# A helical minibinder on the surface of TspO

The surface of TspO from Bacillales covered by this binder takes in the N-terminus, a proline-rich loop and a largely nonpolar stretch of helices with arginines at its margins. The binder has 89 residues and meets the target through two helices.

Target sequence: MEIFKVNGTLNKKRLALGVLIPVVGGALVGYYSNKDTKAQYKKLKKPTFTPPPRVFPIAWTSLYSMMGLAQYRAYEKVDTSQIEATVITPYSIQLGLNFLWSFLFFKWNFRGVALLEIGMMMAAIGWSATQFYKLDRLAGTLMLPYLGWVGFASTLNYSIWKLNR

Starting binder: KEEQYAQIKDVKKIQKIVNYILYKLLKKAIKKLKEVIEKIKDDDDDDEEEKEEELEEAKEEIYVVFFLKFFFNFYFKLILIVLELDLLN

Co-folded model of the target and the binder:
């Protein structure tokens, strides 16, 4: 498939690592941030637009897979001297903020702080998406559904915080 | 260019595969709901609370699939719109 090929080539190892890092990292963060918190989350007042719980692991796994592909494509196109500044740094910041949000919201119950943090996360995603788009149009485009989902998550964070303060 | 057309073609192919999988999951969830309803009609000697729980689980499966269909439809539509606009430029 052409979506996996960059300049006519496919580095299977880098593609696999690019996808596995966010997918496995997200799975571990999801497990540890939600460990022993299910009863408390169930008692929260939630808006009527809240997806069923089983939707979240499927949605996040698909988005982590696509951001991994996006990062792989950007990495394969970037000049060696610009790798850190344009690919790794923006991507790592946004992913770190993503993982931190899970702990702020589910584990530590700092939902007001989580709301501020998810705003910063959206800015970091936009930064990473812009850098990726300059390098590879498909890579930047693949980040957009993720930004949209995080936008939806921020409305859910706001509503839950407001309903339960 | 030809690369851009190939990428759009690949995204549409994946979209069709995902839509087919979701269609199959929806059909399976509907079939399961029908089976639970028929089971409830045929067996009146069981606990009513157990019957209600099983029915709600089958209904929730349908709701999960509907939300996933909406989520992936938005996802692919957004990607394809941007890629097709880039092709025009």
């Amino acid at each position: 498939m052409e979506i996996f090929k960059v300049n006519g080539t496919l580095n299977k190892k880098r593609l696999a690592l690019g996808v596995l890092i966010p997918v496995v990292g997200g799975a571990l963060v999801g497990y540890y941030s939600n460990k022993d918190t299910k009863a408390q989350y169930k008692k929260l007042k939630k808006p009527t637009f809240t997806p069923p719980p089983r939707v979240f692991p499927i949605a996040w796994t698909s988005l982590y897979s696509m951001m991994g592909l996006a990062q792989y494509r950007a990495y394969e196109k970037v000049d060696t001297s610009q790798i850190e500044a344009t690919v790794i740094t923006p991507y790592s910041i946004q992913l770190g903020l993503n993982f931190l949000w899970s702990f702020l919201f589910f584990k530590w119950n700092f939902r007001g702080v989580a709301l501020l943090e998810i705003g910063m996360m959206m800015a970091a995603i936009g930064w990473s998406a812009t850098q990726f788009y300059k390098l590879d149009r498909l890579a930047g485009t693949l980040m957009l559904p993720y930004l949209g989902w995080v936008g939806f998550a921020s409305t859910l964070n706001y509503s839950i915080w407001k309903l339960n303060r | 260019k030809e690369e851009q057309y190939a990428q759009i073609k690949d995204v549409k192919k994946i979209q069709k595969i995902v839509n087919y999988i979701l269609y199959k999951l929806l059909k399976k969830a509907i079939k399961k709901l029908k089976e639970v309803i028929e089971k409830i009609k045929d067996d009146d000697d069981d606990d009513e609370e157990e019957k209600e729980e099983e029915l709600e689980e089958a209904k929730e499966e349908i709701y999960v699939v509907f939300f996933l269909k909406f989520f992936f439809n938005f996802y692919f539509k957004l990607i394809l719109i941007v890629l097709e606009l880039d092709l025009l430029n």

All structures and binding effects here are computed, not measured, and may be mistaken. Each variant is compared with its parent, the best design up to that point.

## The margins and the helical face

After Q7K, the predicted affinity for the target is much lower. In the binder's first helix, Gln7 rests against target Leu138, whereas lysine gives up that contact and brings a positive charge near target Arg73. Binder Glu3 also approaches target Glu2, so repulsion at two sites may explain the loss.

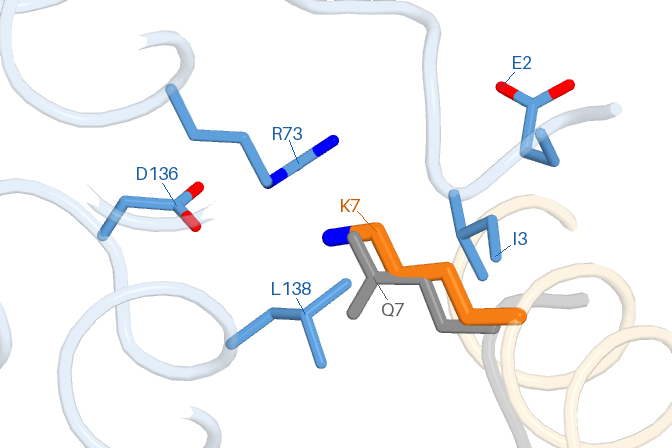
Q7K near target Glu2, Ile3, Arg73 and Leu138, with the old side chain gray, the new one orange and target residues blue. Only one of the repeated predictions is pictured each time, with dashes for its possible hydrogen bonds; only those that persist from model to model count as bonds in the text.

Should E61D be made, recognition of the target is expected to continue essentially unaltered. This second-helix position forms a salt bridge with target Arg54, which the shorter aspartate still reaches. The parent keeps glutamate.

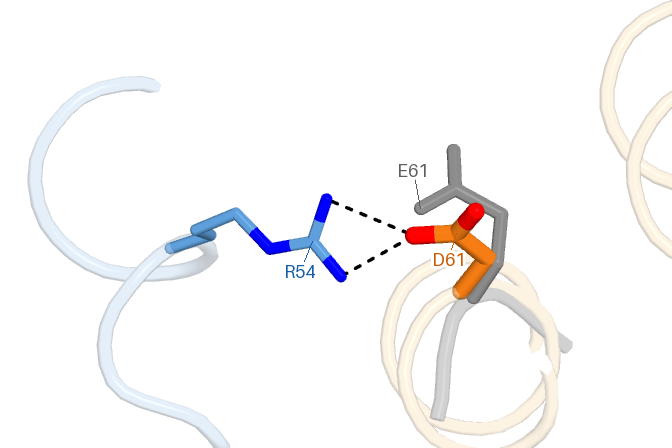
E61D beside target Arg54.

The modeled complex suggests that Y63V, F72W and I79E together greatly loosen binding, leaving no reliable placement of the binder. In the parent, Tyr63 only grazes target Pro52, Phe72 lies against target Ile58 and Ser62, and Ile79 covers target Thr141 and Pro145. Burying a carboxylate at position 79 could be costly, as could crowding by tryptophan, but their effects cannot be separated.

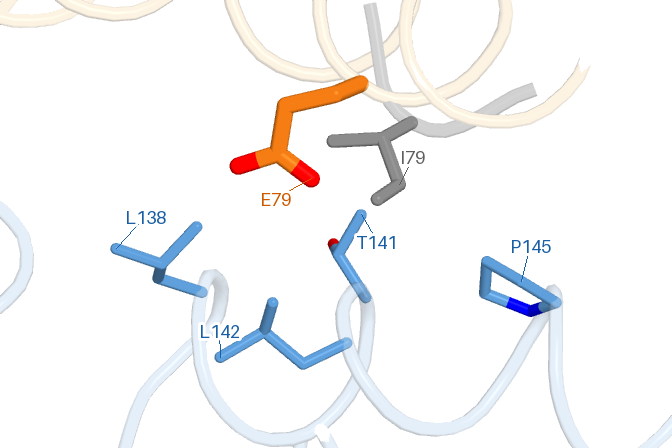
I79E among target Leu138, Thr141, Leu142 and Pro145.

Q7L probably impairs binding. Leucine retains the contact with target Leu138 and adds target Glu2 and Ile3, so the contacts alone do not explain the decline. A wholly nonpolar side chain may be a poor neighbor for the charged groups here.

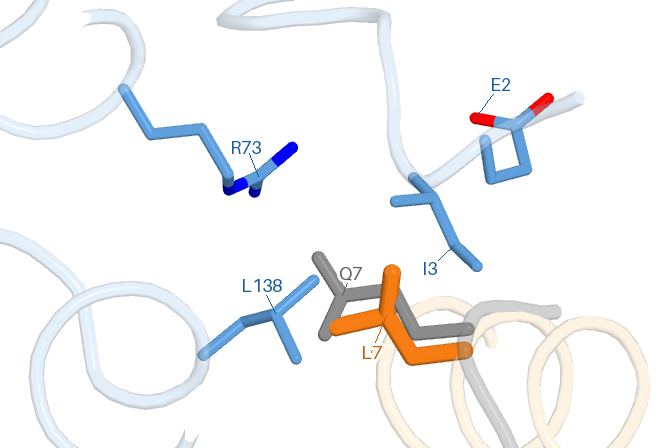
Q7L near target Glu2, Ile3, Arg73 and Leu138.

## The proline-rich loop and its neighbors

After F67Y, the computed affinity is higher, and this variant becomes the parent. Binder Phe67 touches target Pro51 and Val55; tyrosine keeps both and adds Pro52. Aromatic rings stack well against proline, and fuller coverage of the loop plausibly helps. Elsewhere, binder Glu3 gains a salt bridge to target Arg73, and binder Phe71 shifts from target Ala59 and Leu63 toward Pro51.

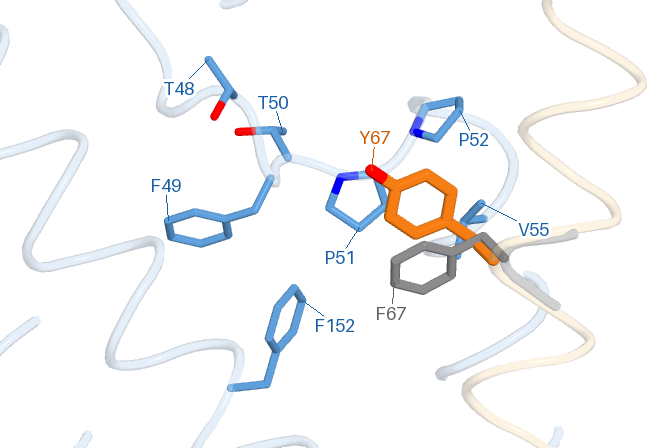
F67Y beside the target loop from Thr48 to Pro52, with Val55 and Phe152.

Should K13W, F71R and L83H be combined, predicted recognition deteriorates sharply, and no dependable complex emerges. The parent's Lys13 only brushes target Met1, and its Leu83 meets target Leu138 and Thr141. Its Phe71 sits among target Pro51, Val55, Trp149 and Phe152, an unwelcoming place for a charge. Arginine is therefore a plausible culprit, although it is not tested alone.

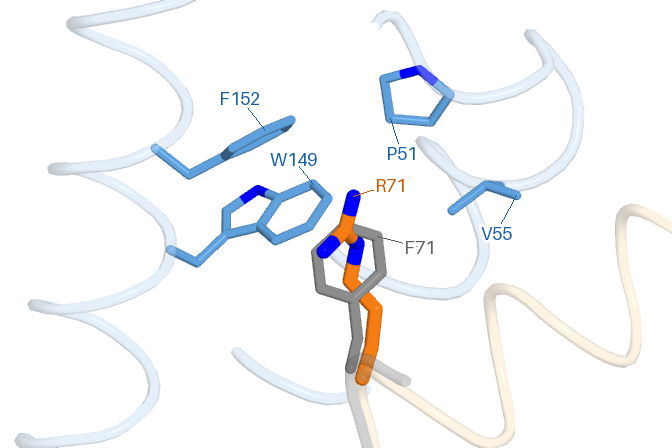
F71R among target Pro51, Val55, Trp149 and Phe152.

## The two ends of the interface

The modeled complex suggests that Q7Y leaves binding about the same, and it is not adopted here. Like leucine, tyrosine extends the contact from target Leu138 to Glu2 and Ile3, but it also forms a hydrogen bond with target Arg73, while binder Glu3 loses its bridge to that arginine. The polar tip may be why tyrosine is tolerated better than leucine.

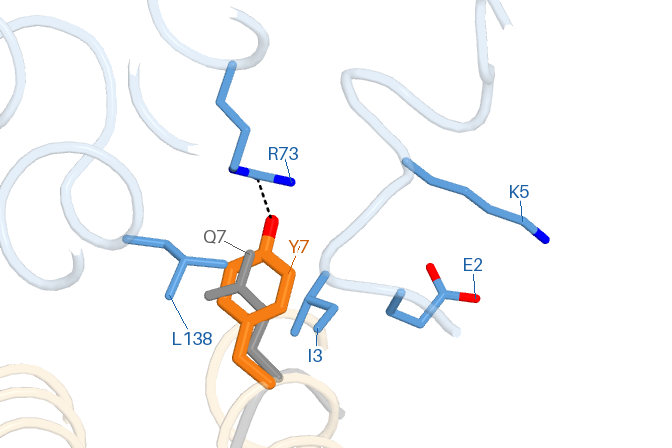
Q7Y near target Glu2, Ile3, Lys5, Arg73 and Leu138.

E61D, now in the Tyr67 parent, probably makes no difference to binding and is again left aside. Either acid pairs with target Arg54, so side-chain length seems unimportant.

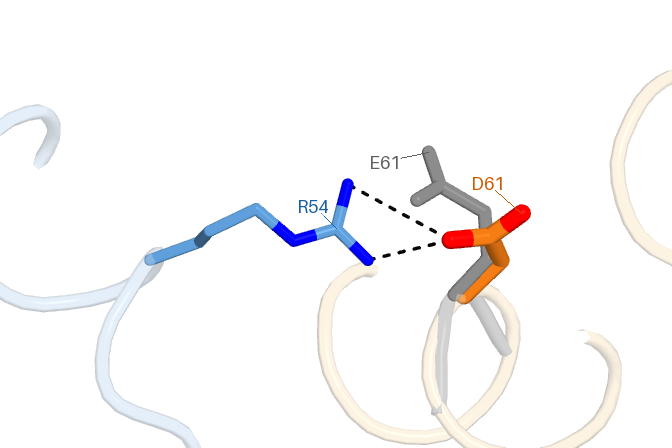
E61D and target Arg54.

After L83Y, the predicted affinity is lower. Binder Leu83 lies against target Leu138 and Thr141, whereas tyrosine keeps Leu138 but trades Thr141 for Arg137. The ring may be too bulky to settle where leucine does.

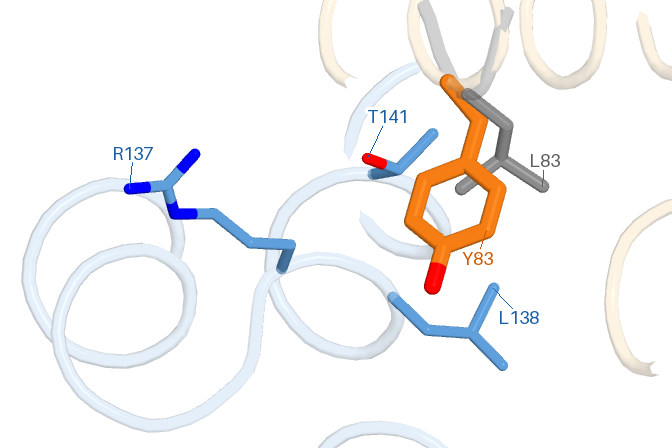
L83Y near target Arg137, Leu138 and Thr141.

Should D10N, Y67I and L83M be made together, recognition is expected to deteriorate severely, with no credible docked arrangement. The parent's Asp10 forms hydrogen bonds with the backbone of target Glu2 and Ile3, which neutral asparagine might accept less strongly. Isoleucine removes the ring from target Pro51 and Pro52, while methionine alters the side chain facing target Leu138 and Thr141. No single mutation can be blamed.

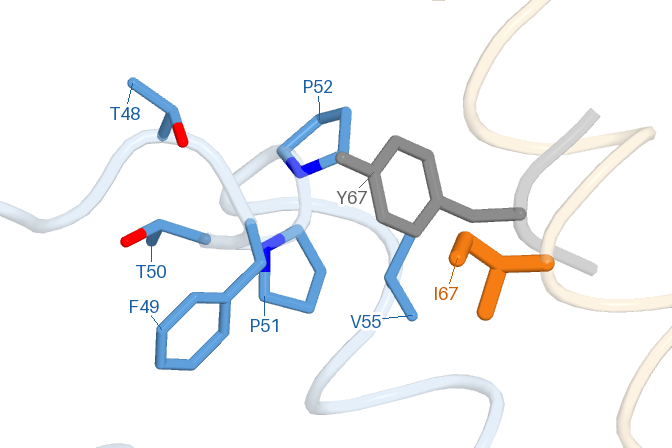
Y67I beside target residues Thr48 to Pro52 and Val55.

## Outlying positions and the helical surface

The modeled complex suggests that Y23F does not appreciably change binding, and the parent stands. Neither side chain at this first-helix position has a persistent contact with the target. The bridge from binder Glu3 to target Arg73 disappears again, which implies that it contributes little.

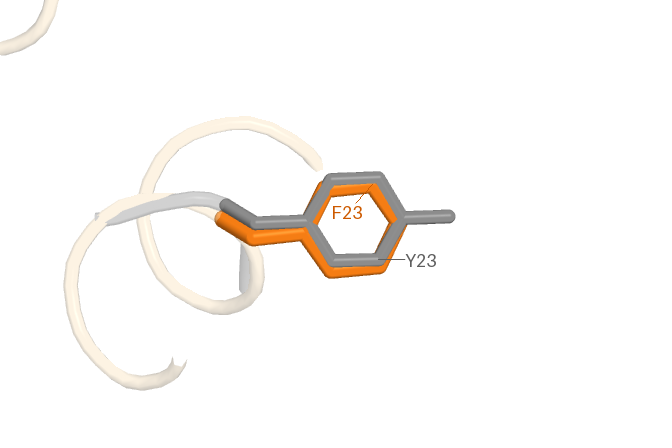
Y23F, with no target residue close enough to be drawn.

L83S probably makes little difference to binding and is not retained. Serine gives up target Leu138 and scarcely reaches Thr141, while binder Val82 gains target Leu144. Given the result with tyrosine, position 83 appears to tolerate lost bulk better than added bulk.

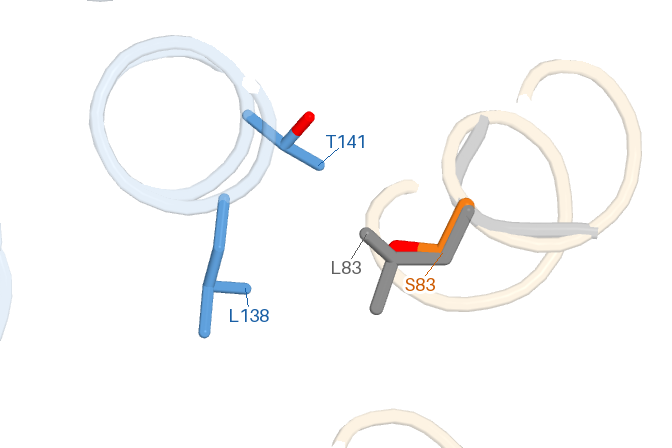
L83S near target Leu138 and Thr141.

After A6G, the computed affinity is about the same, so alanine stays. Removing the methyl group nearly abolishes a contact with target Glu2, which binder Gln7 now touches. Binder Tyr67 also gains a hydrogen bond to the backbone of target Phe49, with no evident net benefit.

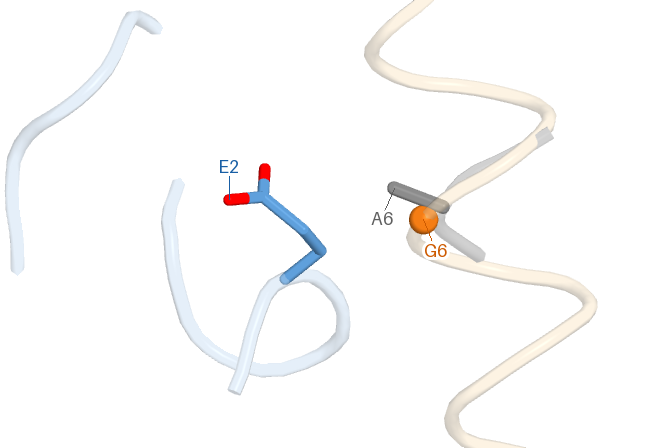
A6G beside target Glu2.

Should F72R be made, recognition is predicted to deteriorate. Binder Phe72 covers target Ile58 and Ser62, whereas arginine finds no lasting partner. The neighboring binder residues Leu68 and Phe71 also lose target Val55 and Pro51, respectively, suggesting that the ring supports a wider nonpolar patch.

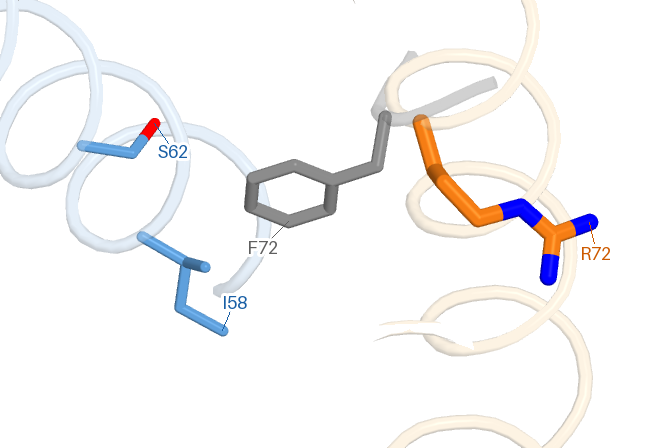
F72R near target Ile58 and Ser62.

The modeled complex suggests that E61R leaves binding roughly unchanged, and glutamate is kept. The salt bridge to target Arg54 is lost, and the new arginine makes no stable contact. This peripheral ion pair seems dispensable, perhaps because water can solvate both partners.

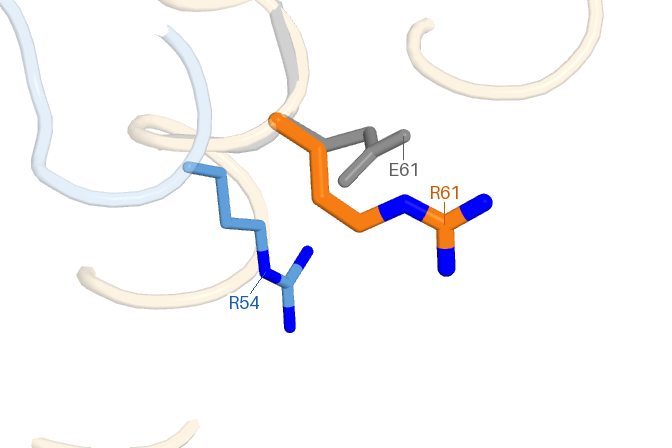
E61R near target Arg54.

Q7Y, Y75M and L78I together probably improve binding, and all three are carried forward. Binder Tyr7 again adds target Glu2, Ile3 and the hydrogen bond to Arg73. Met75 keeps the contacts of Tyr75 with target Met66 and Pro145 but releases Leu63, and Ile78 meets target Leu144 and Pro145 just as leucine does. Binder Phe71 moves from target Pro51 and Val55 back to Ala59 and Leu63, possibly into room left by the slimmer methionine. Since Q7Y alone is about neutral, the gain likely involves one or both of the other mutations, but neither is isolated.

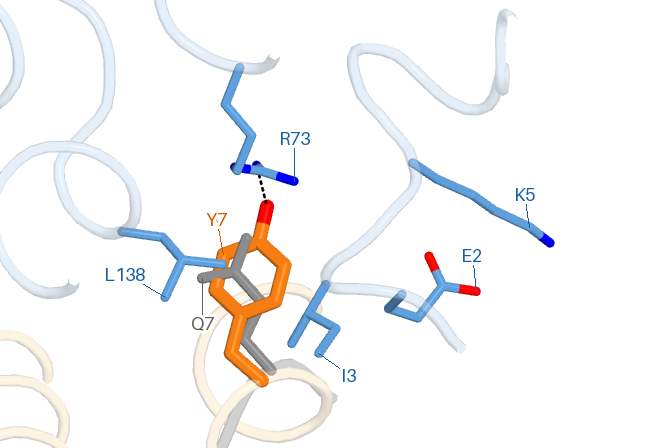
Q7Y, one of the three mutations, near target Glu2, Ile3, Lys5, Arg73 and Leu138.

## What the TspO surface favors

The best design overall carries Q7Y, F67Y, Y75M and L78I. It is predicted to bind better than the starting design, with a confidently modeled interface.

Final binder: KEEQYAYIKDVKKIQKIVNYILYKLLKKAIKKLKEVIEKIKDDDDDDEEEKEEELEEAKEEIYVVFYLKFFFNFMFKIILIVLELDLLN

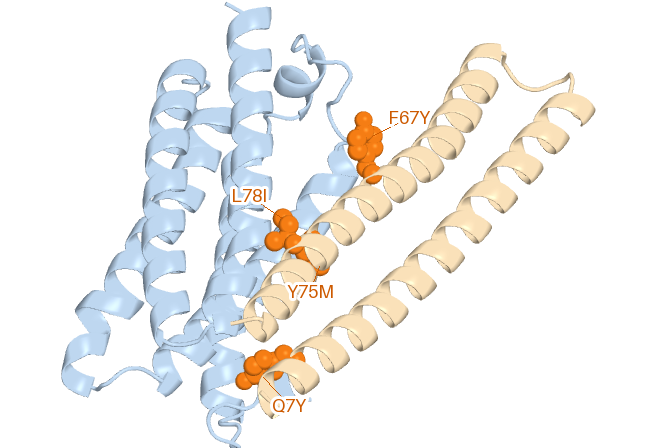
The whole final complex, with the target pale blue, the binder pale orange and side chains that differ from the start as orange spheres.

The predictions favor a continuous nonpolar face on the binder's second helix. This means tyrosine at 67 against target Pro51 and Pro52, phenylalanine at 71 by target Trp149, and phenylalanine at 72 over target Ile58 and Ser62. Met75, Ile78, Ile79 and Val82 continue the face over target Met66, Thr141, Leu144 and Pro145. On the first helix, Asp10 holds the target's N-terminal backbone, though its role is not tested alone, and position 7 accepts glutamine or tyrosine, both uncharged and capable of hydrogen bonding.

Binder positions 6, 23 and 61 tolerate the mutations tried, and 83 accepts leucine or serine. The models disfavor lysine or leucine at 7, arginine at 72 and tyrosine at 83. Charges at 71 and 79 also look best avoided, although that evidence comes only from combined mutations.